# Shaping a minibinder for a FliG C-terminal domain-containing protein

A lone tyrosine is the only aromatic residue in this binding site, a mostly helical surface that mixes aliphatic, polar and charged side chains. The target is a flagellar motor switch protein FliG C-terminal domain-containing protein from Nostocales, possibly just one domain of it.

Target sequence: MVDSELLIGLSLDELGALAESALSPKNQKALDDLLIKNSANLLSNEETETLDTILAQVDQINIIKTRARYTLNIFQNKQQIA

The binder has 76 residues and meets the target mainly through two helices.

Starting design: EEEEEEEEEEEEKEERLLKSLNRLLELFREAVKASGQKDPDLVREFINFVDIILERYPTSTATKVAKSFIEEILSQ

Backbone model:
């Protein structure tokens, strides 16, 4: 049980919106372009910092969307039982 | 003069992402226990995240963690 991971105090609509979190189209394109350059060993130091910034955003997005879906599943189970 | 400090910062960034993979796996296990099923959209997104990490950090450590994570996510 990971009760500390529940997103307490959010409505079902707010949880649904978080579950659909994603990078902006601009940042998704930047990520794709930077990964291609990374695989070719062509990144500058500045481009590497940008890639790492975007990876931190992907990390945060994955965590929050998983927490939101976990929280929704908990609420859904309570409704089904009741 | 030593530039190894920049490589140690790189390793710390890698370690943080790998810790996040482990946290995501724990949450995934709890979500499956709560719902009785694996969310296929989350599985796809986790595999994509692993692929991105391995492209950024093609180290032996990242490869071992990624293989364990994928095996767990895909196991039946």
């Amino acid at each position: 049980m990971v009760d500390s991971e529940l997103l307490i105090g959010l409505s079902l609509d707010e949880l649904g919106a978080l579950a659909e979190s994603a990078l902006s189209p601009k940042n998704q394109k930047a990520l794709d372009d930077l990964l291609i350059k990374n695989s070719a060993n062509l990144l500058s130091n500045e481009e590497t910092e940008t890639l790492d910034t975007i990876l931190a955003q992907v990390d945060q997005i994955n965590i929050i969307k998983t927490r939101a879906r976990y929280t929704l599943n908990i609420f859904q189970n309570k409704q089904q039982i009741a | 003069e030593e530039e190894e400090e920049e490589e140690e910062e790189e390793e710390e960034k890698e370690e943080r992402l790998l810790k996040s993979l482990n946290r995501l796996l724990e949450l995934f296990r709890e979500a499956v226990k709560a719902s009785g099923q694996k969310d296929p959209d989350l599985v796809r997104e986790f595999i994509n995240f692993v692929d991105i990490i391995l492209e950024r950090y093609p180290t032996s450590t990242a490869t071992k963690v990624a293989k364990s994570f994928i095996e767990e996510i895909l196991s039946q």

All structures and effects on binding here are computed, so they are plausible guesses rather than measurements. Each variant mutates the running best binder, which is at first the starting design.

## The helix ends and the second helix

Binder S35, at the end of helix 1, rests against target N73. I'm deciding whether to order the S35A variant: does it bind better or worse than the running best?

Result: Much worse; predicted binding drops sharply. The variant cannot be placed reliably on the target. Alanine lacks only the hydroxyl, which suggests that this group supports the interface or the helix end.

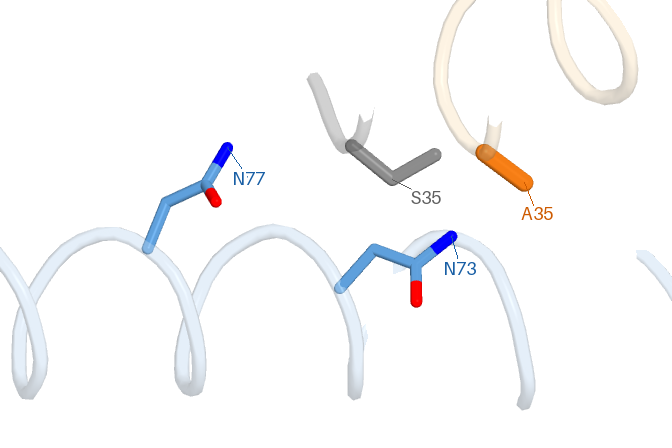
S35A laid onto the earlier pose near target N73 and N77, with the old side chain gray, the new one orange and target residues blue. These views use one predicted model apiece and draw its polar contacts as dashes; the text follows the consensus of the predictions, so the two can differ.

Binder E55, in helix 2, touches target L35 and has a backbone hydrogen bond with target N38. Would E55K make binding weaker or stronger?

Result: Stronger, by prediction, and E55K is carried forward. The backbone bond stays, the L35 contact goes, and distant binder E30 gains a hydrogen bond to the backbone of target M1. The local contacts do not explain the gain, though lysine may ease repulsion between two acidic proteins.

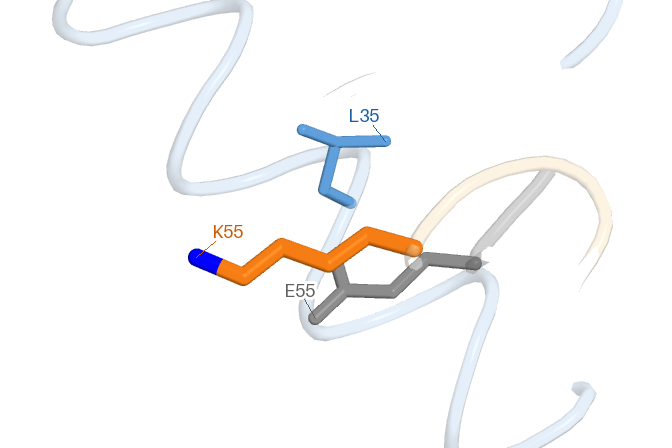
E55K beside target L35.

Binder R16 has no steady target contact, while F49 in helix 2 lies against target V58 and D59. Could you help me understand how R16L+F49L affects recognition?

Result: Predicted recognition suffers badly, and no dependable binding mode emerges. Leucine may fail to fill the space left by the aromatic ring, but neither mutation is tested alone.

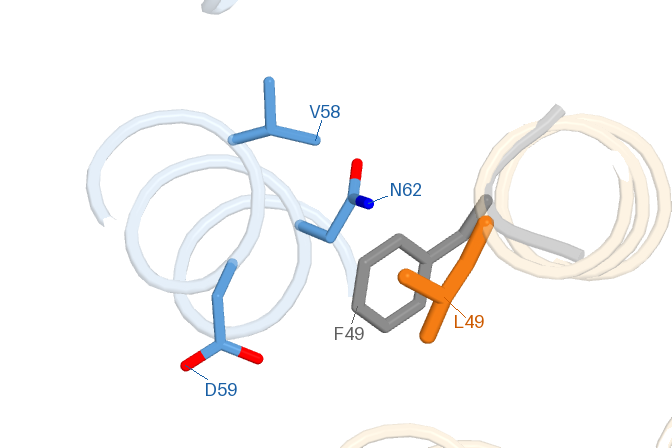
F49L with target V58, D59 and N62.

Binder D41, early in helix 2, only grazes target R69. May I ask whether the D41K variant binds less or more avidly?

Result: Far less avidly, as modelled, with no trustworthy placement. The charge reversal probably sets lysine against the positive R69, which also forms a salt bridge with binder D39.

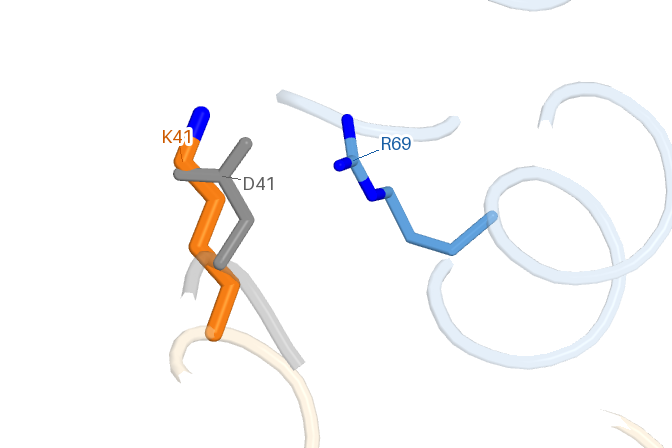
D41K near target R69.

## Helix 1 along the target's long helix

Binder S20 hydrogen-bonds to target D59. Does the binder bind better with S20N?

Result: No, it is predicted to bind much worse. Asparagine keeps a hydrogen bond to D59 and presses against it, while binder E30 loses its bond to target M1. The larger side chain may crowd a closely fitting spot.

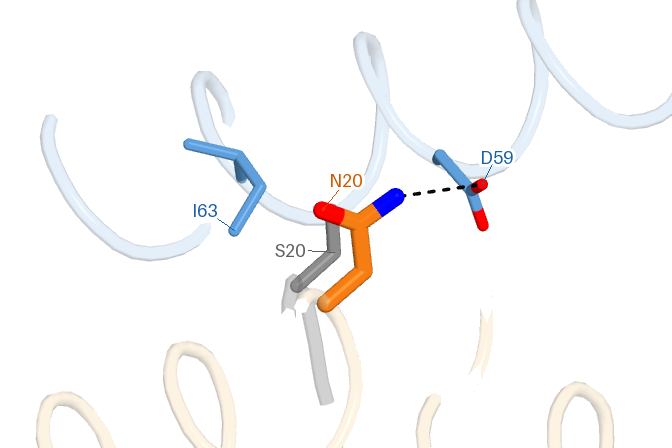
S20N with target D59 and I63.

Binder L27 nestles among target E5, T66 and the lone tyrosine, Y70, while binder A34 brushes target I74 and N77. If I order L27V+A34E, should I expect better or worse binding?

Result: Far worse; computed binding falls and the complex has no settled arrangement. Valine may be too short, or glutamate may sit poorly beside the nonpolar I74. The two effects cannot be separated here.

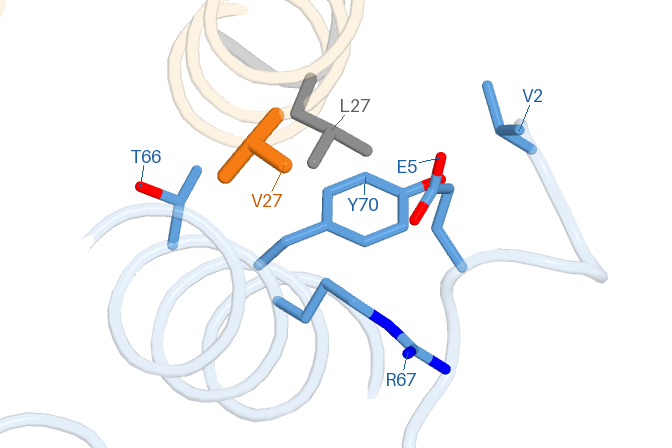
L27V laid onto the earlier pose, with target V2, E5, T66, R67 and Y70.

Binder A31 makes only glancing contact with target Y70 and N73. Would the A31S variant bind more weakly or more strongly?

Result: More strongly, the prediction says, and A31S joins E55K in the running best. The new hydroxyl hydrogen-bonds to N73, which likely gives that amide a partner at little cost in bulk.

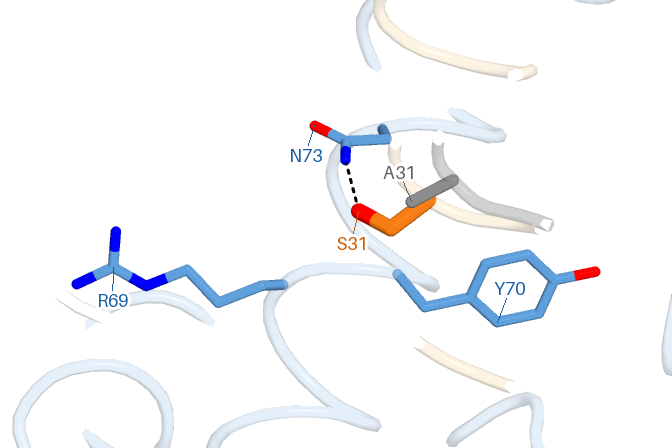
A31S with target R69, Y70 and N73.

Binder L24 fits against target N62, I63 and T66, and binder Y57, in a loop, just reaches target D52. What does L24N+Y57F do to recognition?

Result: Modelled recognition suffers. Binder N24 keeps the I63 contact and hydrogen-bonds to target D59, while F57 has no steady partner. Binder E45 and K55 gain packing with target K65 and L35 respectively, and binder E26 loses target V2. Removing leucine's nonpolar surface is a plausible cause, although Y57F may contribute.

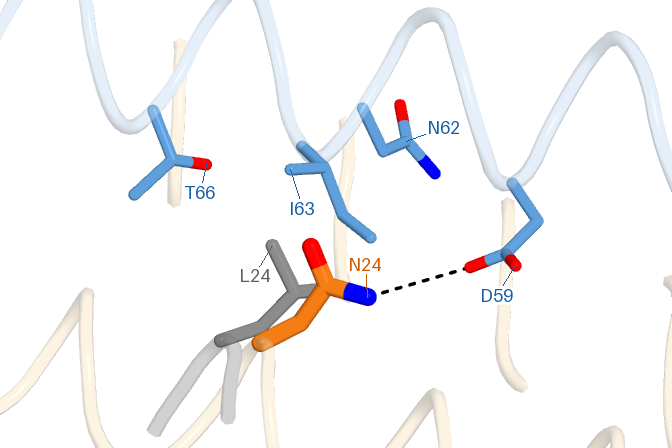
L24N with target D59, N62, I63 and T66.

Binder L27 spans target E5, T66 and Y70. Is binding better with L27T?

Result: No, it is expected to be much worse, and the binder's position becomes uncertain. Threonine, like valine, is shorter than leucine and branches next to the backbone, so it probably fills this space poorly and suits the helix less.

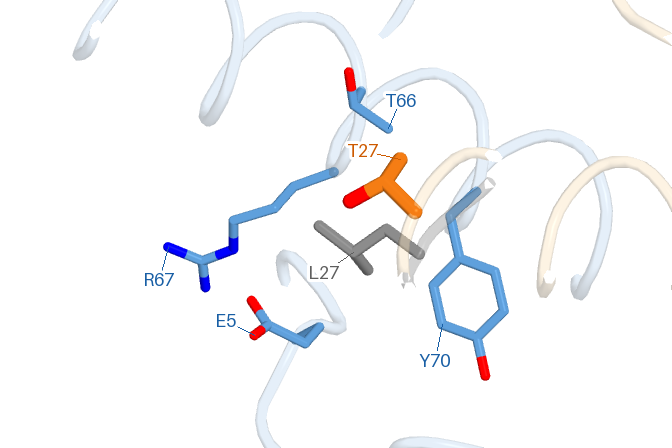
L27T laid onto the earlier pose, with target E5, T66, R67 and Y70.

Binder A34 has a backbone hydrogen bond with target N77, and binder E45 in helix 2 forms a salt bridge with target K65. I'm considering an order of A34V+E45D: does it bind better or worse?

Result: Better; predicted binding improves, and both mutations are carried forward. Valine lies against target N73, I74 and N77, while aspartate preserves the salt bridge. The added packing is a possible explanation, but neither mutation can take the credit alone.

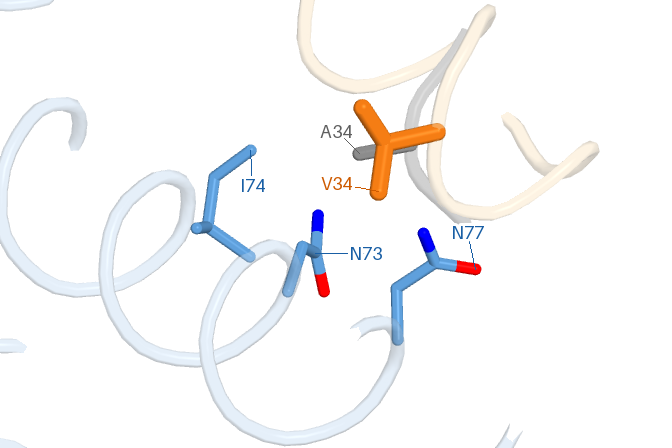
A34V with target N73, I74 and N77.

## The leucine and isoleucine contacts

Binder L24 touches target N62, I63 and T66, while binder I52 meets a patch formed by target L31, L35 and L55. Would L24N+I52L make binding weaker or stronger?

Result: Weaker, as computed. Binder N24 still touches I63 and T66, and hydrogen-bonds to T66 and the backbone of N62. Binder L52 misses target L35. Elsewhere, binder S35 gains contact with target N73, and binder R23 loses target I63. The new polar bonds apparently do not repay the lost hydrophobic contact.

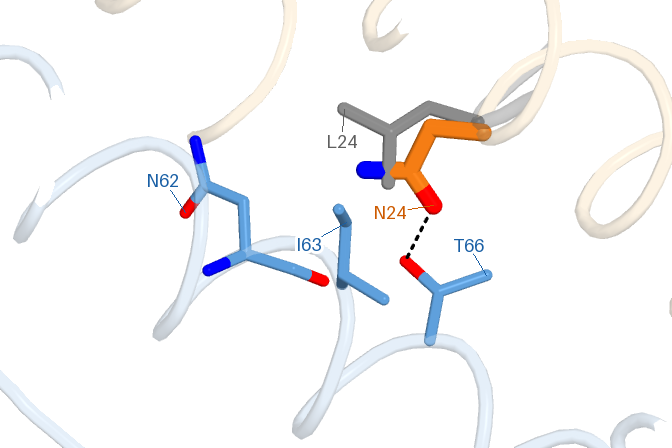
L24N with target N62, I63 and T66.

In the running best, which now includes A34V+E45D, binder L27 still contacts target E5, T66 and Y70. I wonder, how does L27T affect recognition in this setting?

Result: Predicted recognition again suffers greatly, with no reliable docking arrangement. The repeat suggests that the need for leucine's nonpolar reach survives the changes elsewhere.

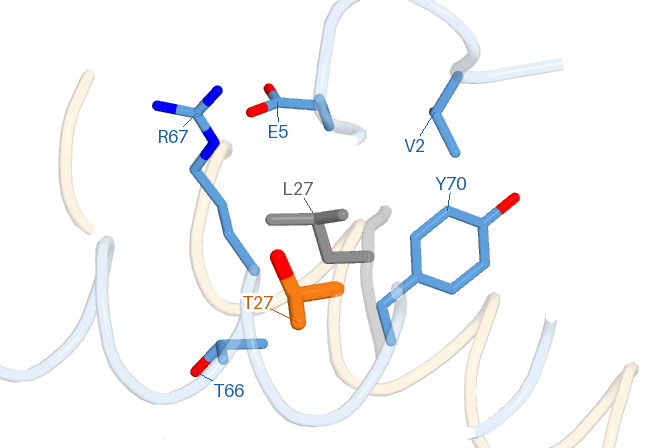
L27T laid onto the earlier pose, with target V2, E5, T66, R67 and Y70.

Binder L17, in helix 1, leans on target L55 and D59. Could you tell me whether the L17I variant binds less or more avidly?

Result: Less avidly, by prediction. Isoleucine keeps the L55 contact but loses D59. The two side chains are the same size, so the position of the branch probably matters.

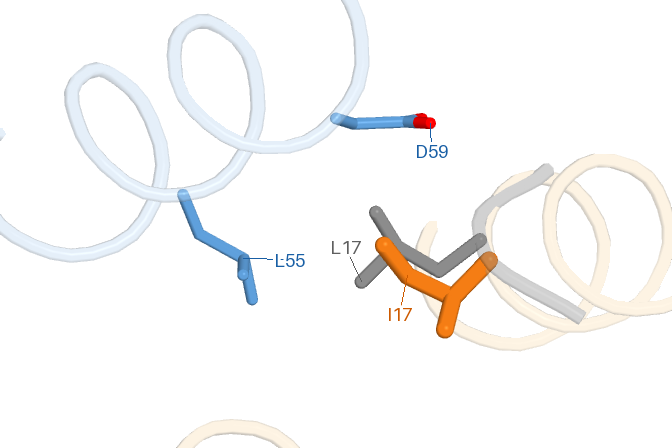
L17I with target L55 and D59.

Binder L24 covers target N62, I63 and T66. Does the binder bind better with L24N alone?

Result: No, computed binding is far worse. Asparagine makes a hydrogen bond to T66 but loses leucine's packing, which points to a need for nonpolar bulk. The loss exceeds that of L24N+I52L, so I52L may cushion it, though this does not show that I52L helps by itself.

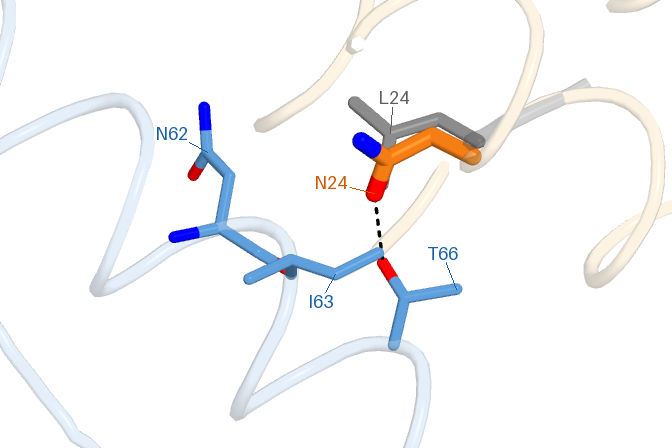
L24N beside target N62, I63 and T66.

Binder L17 sits against target L55 and D59. Before I order L17Y, does it bind better or worse than the running best?

Result: Worse; modelled binding drops. Tyrosine touches both of the same residues, so the contacts do not explain the loss. Taken with L17I, it suggests a preference for leucine's particular shape.

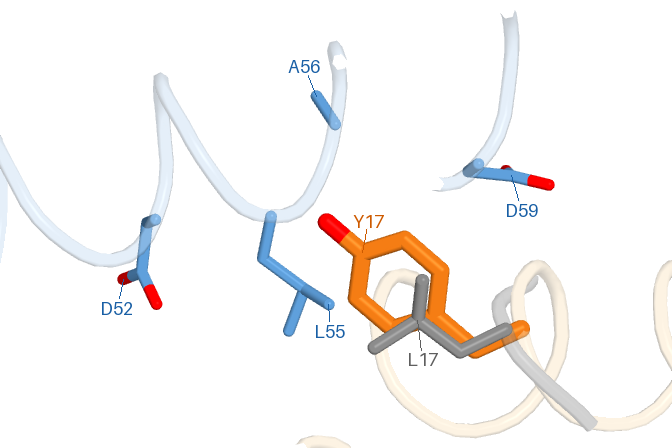
L17Y with target D52, L55, A56 and D59.

## The polar and nonpolar stretches of helix 1

Binder S35 now only skims target N73. Would the S35D variant bind more weakly or more strongly?

Result: Much more weakly, in the prediction, and no convincing complex forms. Since alanine also fares badly, this helix end may need a small, neutral, polar side chain. The faint contact alone does not account for so large an effect.

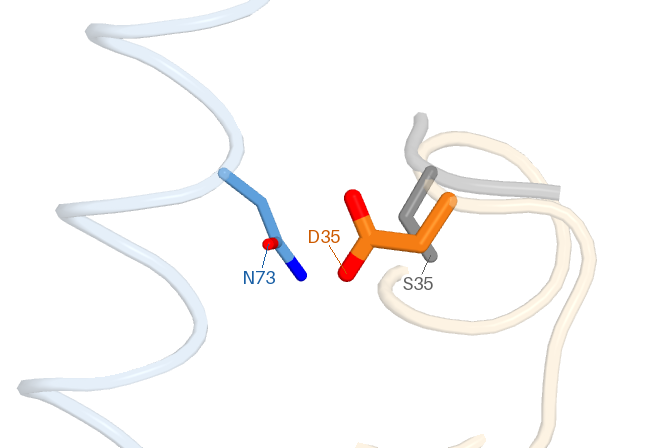
S35D laid onto the earlier pose beside target N73.

Binder E30 lies across target V2 and Y70. Can you explain the effect of E30D on recognition?

Result: Recognition is predicted to suffer severely. Aspartate keeps Y70 but no longer reaches V2. Binder L27 picks up target R67, and binder L24 loses target T66. With the charge unchanged, glutamate's extra length is probably what counts.

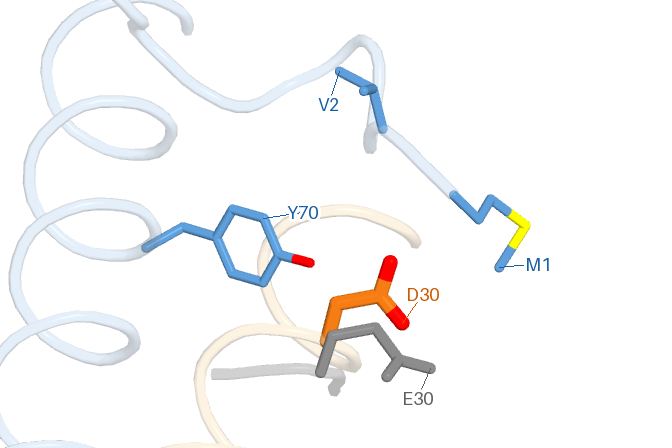
E30D with target M1, V2 and Y70.

Binder L24 contacts target N62, I63 and T66, and binder L27 contacts target E5, T66 and Y70. May I ask whether L24N+L27T binds less or more avidly?

Result: Far less avidly, as modelled. Binder N24 touches I63 and T66 and hydrogen-bonds to T66 and the N62 backbone. Binder T27 keeps leucine's partners and adds a hydrogen bond to E5. Binder S31 and S35 gain contact with target Y70 and N73 respectively, while binder R23 loses target I63. Extra hydrogen bonds seem a poor exchange for the leucines, perhaps because polar groups must shed water to form them.

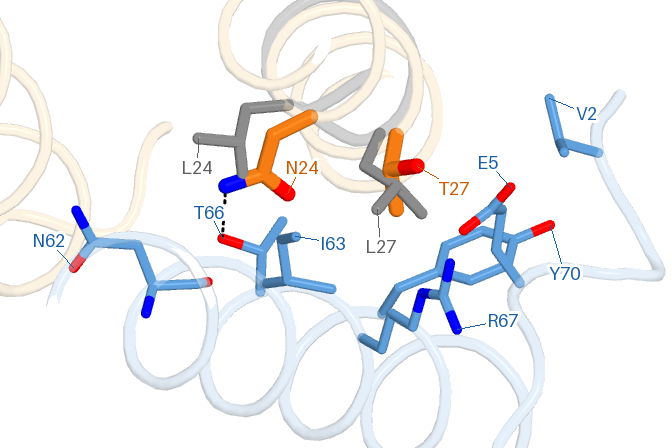
L24N+L27T with target V2, E5, N62, I63, T66, R67 and Y70.

Binder S20 offers a hydrogen bond to target D59. Does the binder bind better with S20Y?

Result: No, predicted binding is much worse, and the variant has no well-defined position on the target. As with asparagine, the likely trouble is too much bulk where the helices run close together.

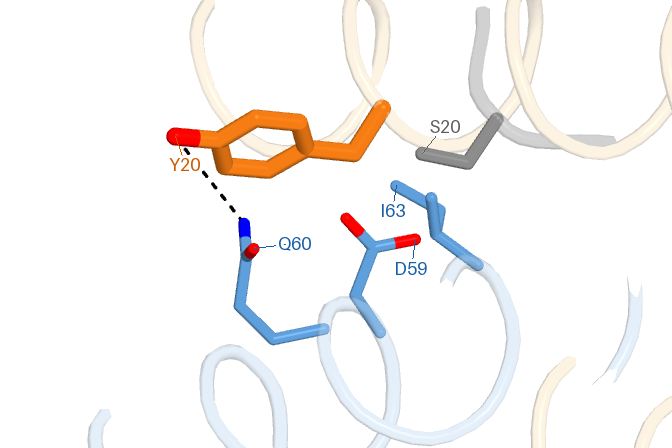
S20Y with target D59, Q60 and I63.

## The whole interface

The best design overall carries A31S+A34V+E45D+E55K. It is predicted to bind far better than the starting design, and its interface is modelled with confidence.

Final design: EEEEEEEEEEEEKEERLLKSLNRLLELFRESVKVSGQKDPDLVRDFINFVDIILKRYPTSTATKVAKSFIEEILSQ

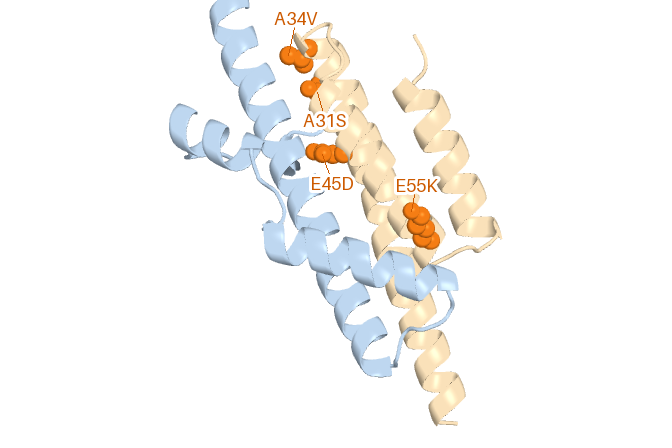
The final complex, with the target pale blue, the binder pale orange and the side chains that differ from the start as orange spheres.

What does this target want from a binder? The predictions favor a nonpolar strip running along both binder helices. On helix 1, leucine is preferred over every replacement tried at positions 17, 24 and 27, which face target L55, I63, T66 and Y70. On helix 2, binder L42 and F46 meet target T66, F49 meets target L55 and V58, and I52 meets the target's leucine patch, although none of these four is changed alone.

Around that strip, the predictions favor small hydroxyl side chains: serine at binder position 20 for target D59, and at 31 and 35 near target N73. Binder position 30 prefers glutamate's reach toward target V2, and position 55 does better with lysine than glutamate. Valine at 34 and aspartate at 45 are favored as a pair. Salt bridges link binder K13 and R56 to target D52, binder R23 to target E5, binder D39 to target R69, and binder D45 to target K65.

The predictions argue against trading the central leucines for short polar residues, even when new hydrogen bonds appear. They also argue against enlarging binder S20, shortening binder E30, replacing binder S35 with alanine or aspartate, and placing a lysine at binder position 41 beside target R69.